Designing a nanobody against a DUF1330 domain-containing protein

The target was a DUF1330 domain-containing protein from Anaerofustis.

Target sequence: MSYYFIVNIYLKEKSKPEEYKDYIDLVKPIVEKYGGEYLVRTDEITYLTDDYTPDRIIIIRFKDIHSLNKCFDSKEYKQIENKRTGFVRSEAVVIGGSDENM

Starting nanobody, numbered sequentially along the chain: QVQLQESGGGLEQAGDSLRLSCAASGLSSFFNNLGWFRQAPGKEREFVAYISKGGGRTYYTNSVKGRFTISRDNAKNTVYLQMNSLKPEDTAVYYCARAIANLNLYDDEDYAYWGQGTQVTVSS

Folding the sequences together gives this model.
Amino acid sequence: MSYYFIVNIYLKEKSKPEEYKDYIDLVKPIVEKYGGEYLVRTDEITYLTDDYTPDRIIIIRFKDIHSLNKCFDSKEYKQIENKRTGFVRSEAVVIGGSDENM
Amino acid sequence: QVQLQESGGGLEQAGDSLRLSCAASGLSSFFNNLGWFRQAPGKEREFVAYISKGGGRTYYTNSVKGRFTISRDNAKNTVYLQMNSLKPEDTAVYYCARAIANLNLYDDEDYAYWGQGTQVTVSS
């Protein structure tokens, strides 16, 4: 059973503050330390419907739900979290699923 | 570090009301859904109520629907359980807990970080 952390990012402002760029650079090593694997992190998005328009989509796979929870509960993550929450709106889900490669 | 602390328990008469509080600290921006459980003497801990981070999703066990209301004040990082029309069967230690990402709302194994509990006693 794999768990997928899926995040839709909406930029609050057209100009991006330096702190959000710092978050992007800092978060990947933290996620990977706790066993997360980035499957997708992209701003190359085609909108097929009018109501769903994220500026960036991130998909991270964890093999273990406890590792996912430890990652986002960690001291390292919490020290950088405000570099995201101050500058983008995030909508997120965690889904469980089979690891079926097609 | 996630910490949860319940308060507001006490001794009440049947038919009375009581409000419990759960003060939370250290919750992440993504994992901030909270629940109430209770454990009567000699019984397993059972689910009572759940609230999402935004407060838009609430869920109750059948025995408390219409009598208990869960709410939250995110500015104070506090979740409340308003318990109206109390019954002797509501006598238990009440625990606040943070849900893990796997949302089986009714299973205490799908909650991490538990408070110490607060005793509610309802006499007939």
């Amino acid at each position: 059973m794999s768990y997928y952390f899926i995040v839709n990012i909406y930029l609050k402002e057209k100009s991006k503050p330096e702190e959000y760029k710092d978050y992007i650079d800092l978060v990947k090593p933290i996620v990977e330390k706790y066993g997360g694997e980035y499957l997708v992190r992209t701003d190359e998005i085609t909108y097929l419907t009018d109501d769903y328009t994220p500026d960036r989509i991130i998909i991270i796979r964890f093999k273990d739900i406890h590792s996912l929870n430890k990652c986002f509960d960690s001291k390292e993550y919490k020290q950088i979290e405000n570099k995201r929450t101050g500058f983008v709106r995030s909508e997120a889900v965690v889904i469980g699923g089979s690891d079926e490669n097609m | 570090q996630v910490q949860l602390q319940e308060s507001g328990g006490g001794l009440e008469q049947a038919g009375d009301s009581l409000r419990l509080s759960c003060a939370a600290s250290g919750l992440s921006s993504f994992f901030n859904n909270l629940g109430w459980f209770r454990q009567a003497p000699g019984k397993e801990r059972e689910f009572v109520a759940y609230i999402s981070k935004g407060g838009g999703r609430t869920y109750y066990t059948n025995s408390v629907k219409g009598r208990f209301t869960i709410s939250r004040d995110n500015a104070k990082n506090t979740v409340y359980l308003q318990m109206n029309s109390l019954k002797p069967e509501d006598t238990a230690v009440y625990y606040c807990a943070r849900a893990i990402a796997n949302l089986n709302l009714y299973d205490d194994e799908d909650y991490a970080y538990w408070g110490q509990g607060t005793q509610v006693t309802v006499s007939s």

Nothing was measured in a laboratory: all structures were computed, and each effect was judged from a model's prediction of the interface.

Trial 1. The binder received two mutations, F to T at position 31 in CDR1 and G to N at position 54 in CDR2. Together they were predicted to be strongly deleterious relative to the starting design, which served as the reference. Binder F31 had rested against target F5, L68, F72 and V94, a hydrophobic patch spanning strand and helix, whereas G54 had made no stable contact. The variant could not be placed reliably on the target. Small, polar threonine may have covered the patch poorly, although the two effects could not be separated.

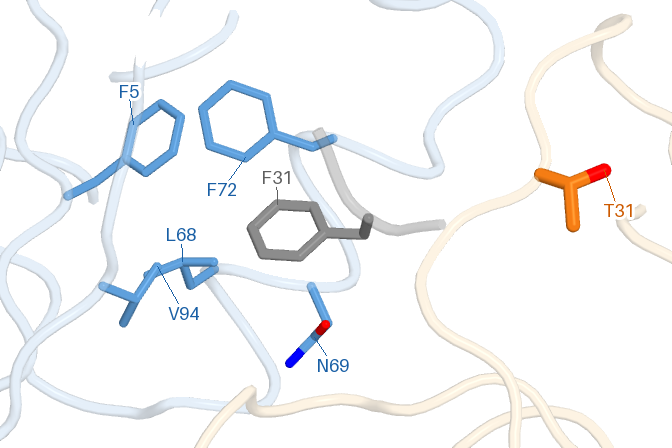
F to T at binder position 31, overlaid on the reference pose near target F5, L68, F72 and V94, with the old side chain gray, the new one orange and target residues blue. Each close-up shows one of several predicted models, with close polar atoms joined by dashes; only those that persist from model to model count as bonds in the text.

Trial 2. Changing L to W at position 27 in CDR1 was predicted to be strongly deleterious. Binder L27 had only grazed target K78, and with tryptophan the model found no convincing complex. So slight a contact did not explain the loss; the bulky ring may have disturbed the shape of the loop.

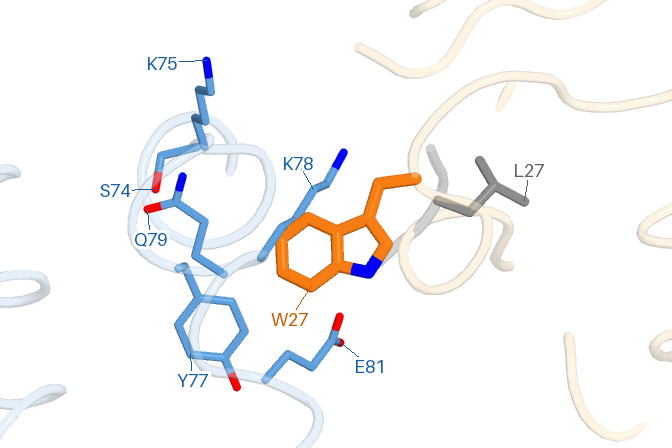
L to W at binder position 27, overlaid on the reference pose beside target Y77, K78 and E81.

Trial 3. F to Y at position 30 in CDR1 was combined with A to S at position 101 in CDR3, and the prediction was strongly deleterious. Binder F30 had nestled among target F5, V7, F72, R84, S90 and A92, while A101 had touched I65 and V94. No dependable binding geometry remained. Each mutation added a hydroxyl group to largely nonpolar surroundings, which is costly without a hydrogen-bond partner, so either could have been responsible.

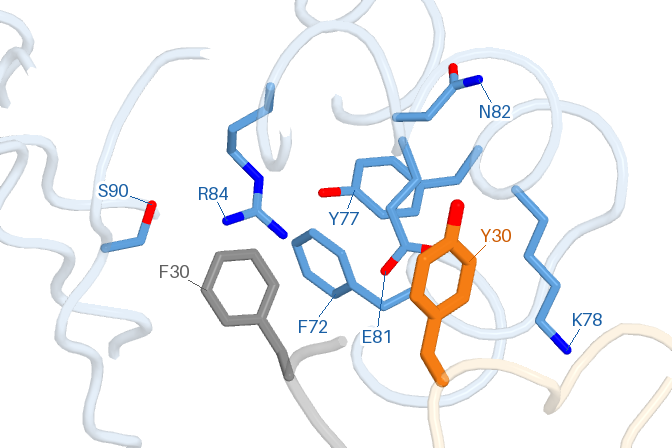
F to Y at binder position 30, overlaid on the reference pose with target F72, Y77, R84 and S90.

Trial 4. The mutations F to L at position 31 and A to Y at position 101 were jointly predicted to be deleterious. Both original binder residues had met hydrophobic target surface, sharing V94, and the variant's placement was too uncertain to show new contacts. With one side chain shrinking and the other growing, this trial alone could not assign the cause.

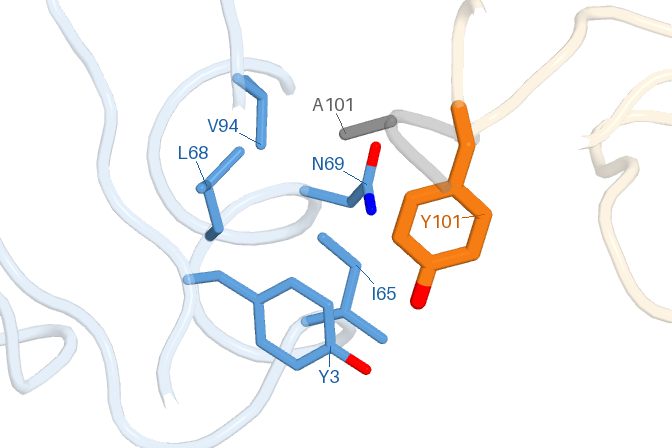
A to Y at binder position 101, overlaid on the reference pose near target I65, L68, N69 and V94.

Trial 5. Y to W at position 113 in CDR3 was predicted to be neutral, and the starting design remained the reference. Binder Y113 had lain against target D73 and hydrogen-bonded to it. Tryptophan, which lacks the phenolic hydroxyl, only brushed that residue. Losing the bond at no evident cost suggested that it contributed little.

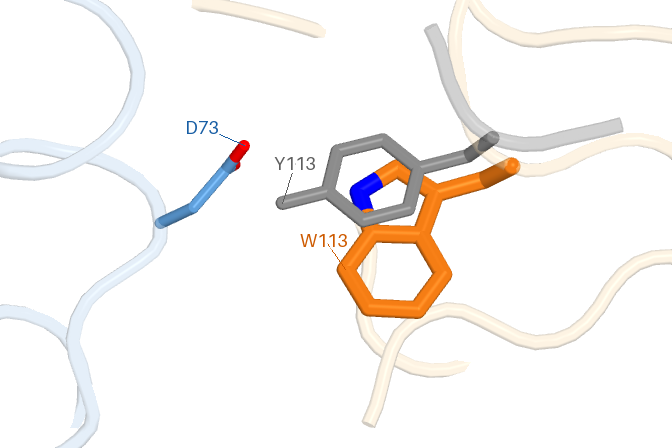
Y to W at binder position 113, shown with target D73.

Trial 6. Two CDR1 mutations, G to I at position 26 and S to T at position 28, gave a strongly deleterious prediction. Binder G26 had formed a backbone hydrogen bond to target K78, and S28 had lightly touched F72, D73, K78 and E81. The variant had no well-defined position on the target. Both new residues branch at the beta carbon and restrict the backbone, so the loop may have lost a shape that glycine and serine allowed.

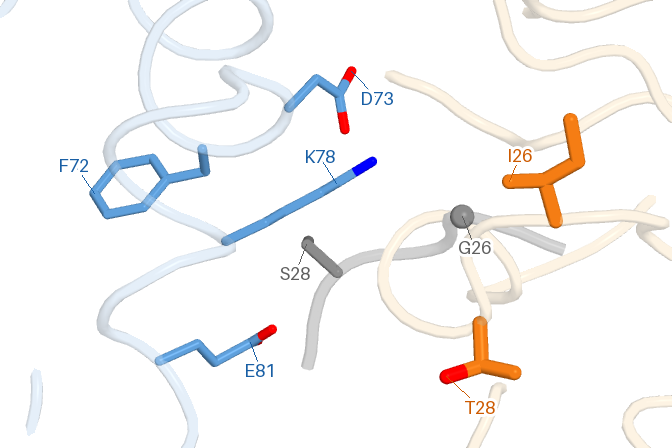
G to I at binder position 26 and S to T at position 28, overlaid on the reference pose near target F72, D73, K78 and E81.

Trial 7. On its own, F to V at position 30 was predicted to be strongly deleterious. The binder's phenyl ring had reached from the target's strand residues F5, V7 and A92 across to helical F72 and R84, and without it no credible complex emerged. Valine is also hydrophobic but much shorter, so this pocket appeared to require size and shape as well as nonpolar character.

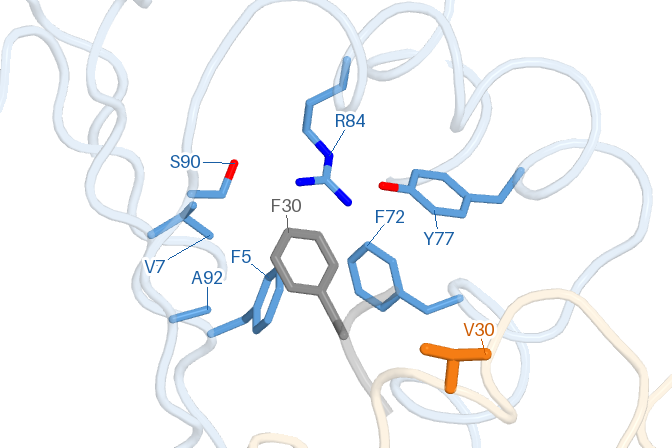
F to V at binder position 30, overlaid on the reference pose among target F5, V7, F72, R84 and A92.

Trial 8. On its own, F to L at position 31 was predicted to be strongly beneficial, and this variant became the reference. Where phenylalanine had contacted target F5, L68, F72 and V94, leucine lay against N69, F72 and D73. Elsewhere, binder F30 gained target Y77, L103 gained I95, and the A101 backbone formed a hydrogen bond to N69. Binder S29 lost a hydrogen bond to target E81, and both I100 and A101 left I65. The smaller, still hydrophobic side chain seemed to let the loops settle differently. Since trial 4 had contained the same leucine, its loss now pointed to the tyrosine at position 101.

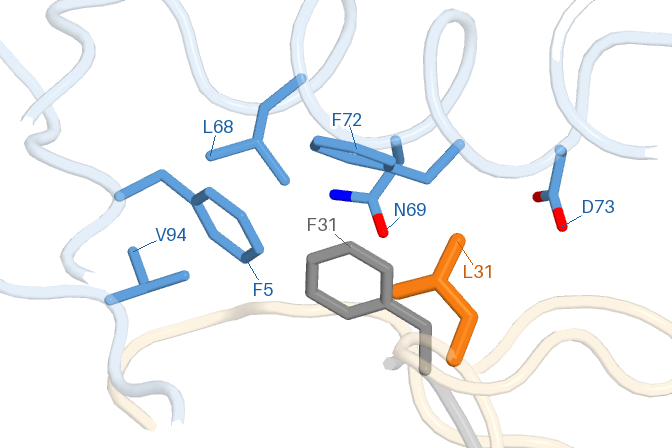
F to L at binder position 31, shown with target F5, L68, N69, F72, D73 and V94.

Trial 9. L to V at position 27 and I to V at position 100 in CDR3 were together predicted to be strongly deleterious compared with the new reference. Binder L27 had been in marginal contact with target E81, and I100 had leaned on N69. The shortened variant could not be docked with confidence. These modest contacts did not account for so large an effect, and the side chains may also have supported the binder's own loops.

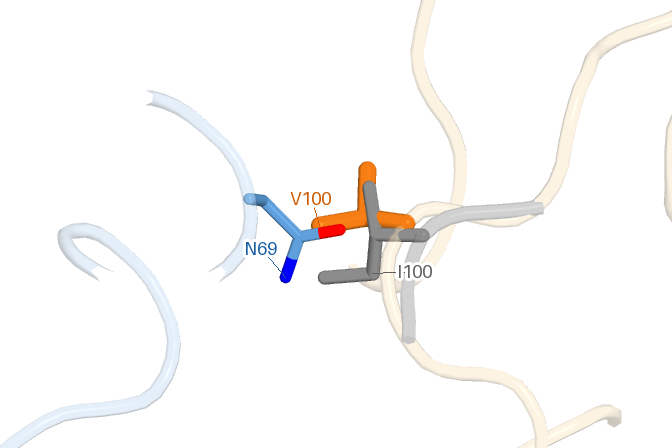
I to V at binder position 100, overlaid on the reference pose beside target N69.

Trial 10. Pairing S to W at position 28 with F to V at position 30 produced a strongly deleterious prediction. Binder S28 had sat against target K78, and F30 had occupied its pocket, now including Y77. The variant's binding mode was unresolved. Valine alone had been damaging in trial 7 and plausibly left the pocket underfilled again, so little could be learned about the tryptophan.

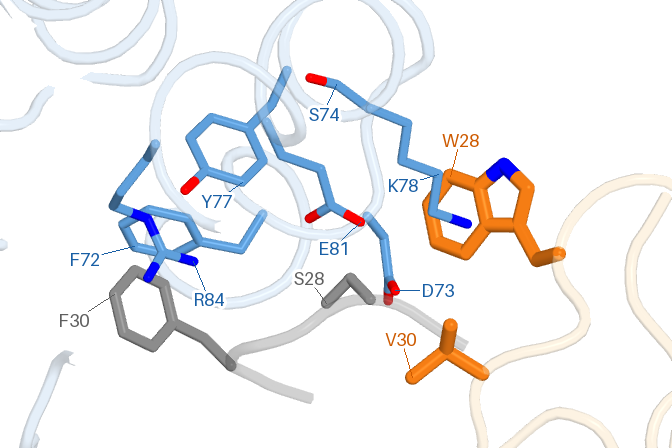
S to W at binder position 28 and F to V at position 30, overlaid on the reference pose near target F72, Y77, K78 and R84.

Trial 11. For S to R at position 29 in CDR1 with I to L at position 100, the predicted effect was strongly deleterious. Binder S29 had hydrogen-bonded to target R84 and, through a backbone bond, to E81, while I100 had contacted N69. No reliable arrangement was found for the variant. Arginine would have brought positive charge close to target R84, although the altered branching at position 100 might also have mattered.

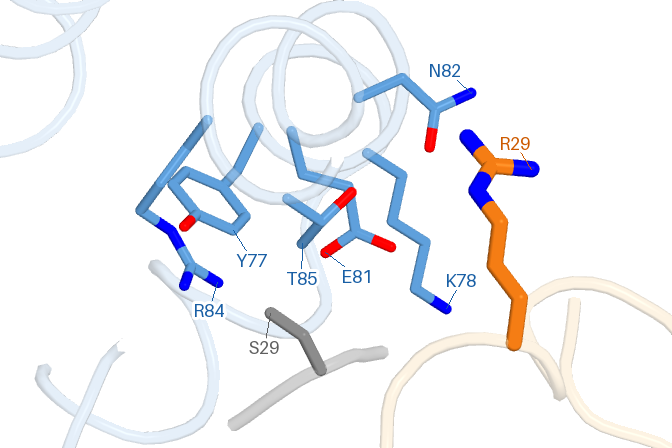
S to R at binder position 29, overlaid on the reference pose near target E81, R84 and T85.

Trial 12. A to S at position 101 and L to D at position 103, both in CDR3, were predicted to be strongly deleterious as a pair. Binder A101 had made a backbone hydrogen bond to target N69, and L103 had covered the strand residues Y3, I95 and G96. The model could not settle on a complex. Serine could in principle have kept a backbone bond, so a charge on that largely nonpolar surface was the likelier problem, though it was not tested alone.

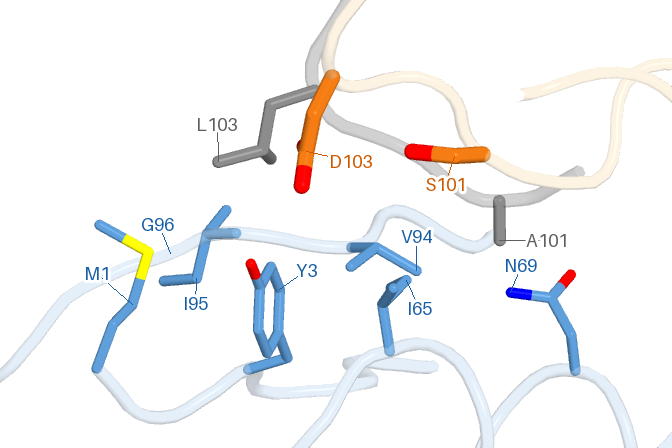
A to S at binder position 101 and L to D at position 103, overlaid on the reference pose near target Y3, N69, I95 and G96.

Trial 13. A strongly deleterious effect was predicted for N to D at position 102 in CDR3. Binder N102 had only skimmed target I65, yet the variant had no trustworthy placement. That contact explained little. Aspartate is nearly the same size as asparagine, so the cost may have come from charge beside a hydrophobic residue or from losing the amide's ability to donate hydrogen bonds.

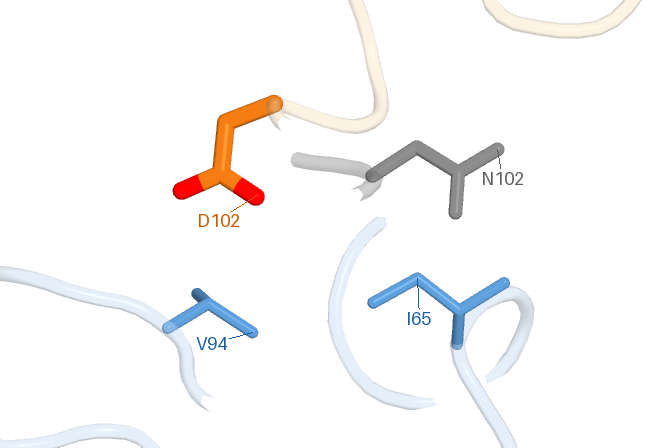
N to D at binder position 102, overlaid on the reference pose near target I65 and V94.

Trial 14. S to R at position 29, this time alone, was predicted to be strongly deleterious. The serine's hydrogen bonds with target E81 and R84 gave way to an undetermined binding mode. Arginine was therefore enough to account for trial 11. Although target E81 offered an opposite charge, the long side chain probably fitted poorly or was repelled by R84.

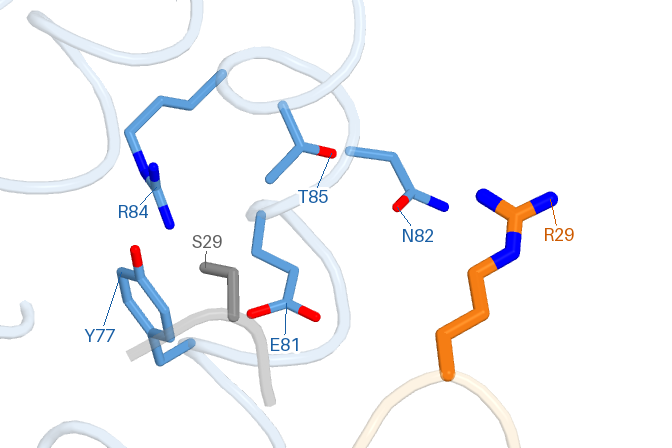
S to R at binder position 29, overlaid on the reference pose with target Y77, E81, R84 and T85.

Trial 15. S to D at position 29 together with A to L at position 101 was predicted to be beneficial, and both were carried into the reference. Binder D29 kept the backbone hydrogen bond to target E81, formed a salt bridge with R84 and packed against E81, R84 and T85, at the price of lying near the like charge of E81. Binder L101 retained the backbone bond to target N69 and reached L68 and F72, part of the patch that F31 had originally covered. Meanwhile, binder G26 lost its bond to target K78, and F30 lost Y77. Either the salt bridge or the added hydrophobic packing could have produced the gain.

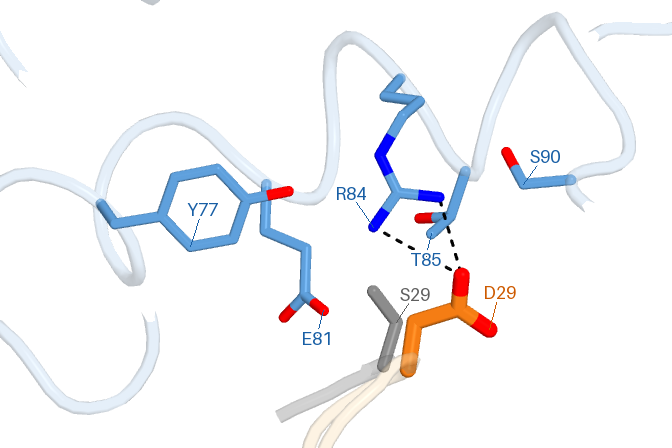
S to D at binder position 29, shown with target E81, R84 and T85.

Trial 16. The combination of D to E at position 29 and F to M at position 30 was predicted to be strongly deleterious. Binder E29 kept the backbone bond to target E81 and touched T85, but the salt bridge with R84 was gone. M30 contacted only target F5, giving up V7, F72, R84, S90 and A92. Preserving charge and hydrophobicity was apparently insufficient: glutamate may have been too long, and flexible methionine a poor substitute for a flat ring. Their separate shares remained unknown.

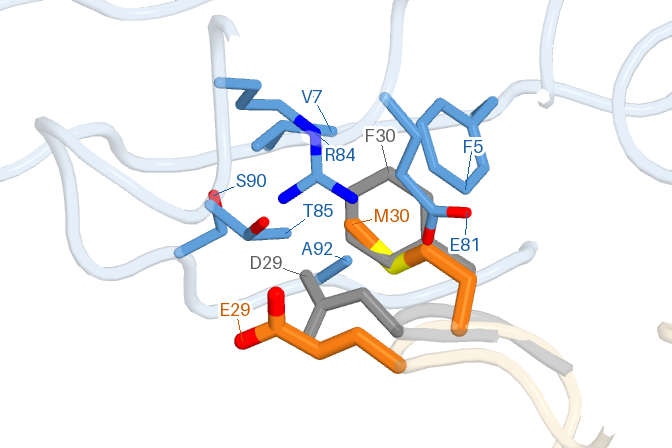
D to E at binder position 29 and F to M at position 30, shown with target F5, V7, E81, R84, T85 and A92.

The best design was the reference from trial 15, carrying S to D at position 29, F to L at position 31 and A to L at position 101. It was predicted to be much better than the start, although its modelled interface was only moderately confident.

Final sequence: QVQLQESGGGLEQAGDSLRLSCAASGLSDFLNNLGWFRQAPGKEREFVAYISKGGGRTYYTNSVKGRFTISRDNAKNTVYLQMNSLKPEDTAVYYCARAILNLNLYDDEDYAYWGQGTQVTVSS

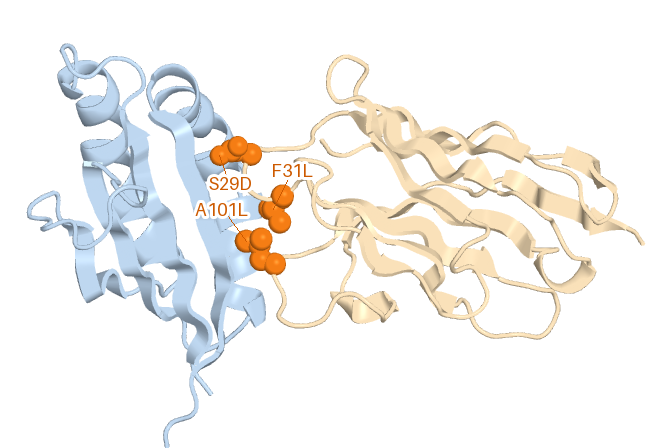
The whole final complex, with the target pale blue, the binder pale orange and the side chains that differ from the start as orange spheres.

Against this target, the predictions favored a hydrophobic center formed by CDR1 and CDR3. Binder position 30 was best kept as phenylalanine, in the pocket lined by target F5, V7, F72, R84, S90 and A92. Leucine was preferred at position 31, against target F72 and D73, and this was the only gain traced to a single mutation. The best design also placed binder L101 against target L68 and F72, neutral N102 against I65, and L103 over Y3, V94, I95 and G96. Its charged contacts were salt bridges from a short acidic residue, binder D29, to target R84 and from binder R98 to target D73, the latter never varied.

The predictions argued against valine at binder position 30, tryptophan at 27, arginine at 29, tyrosine at 101 and aspartate at 102. Less directly, since these came in pairs, they disfavored polar replacements at 30, 31, 101 and 103, glutamate at 29, methionine at 30, and changes at 26, 28 and 100.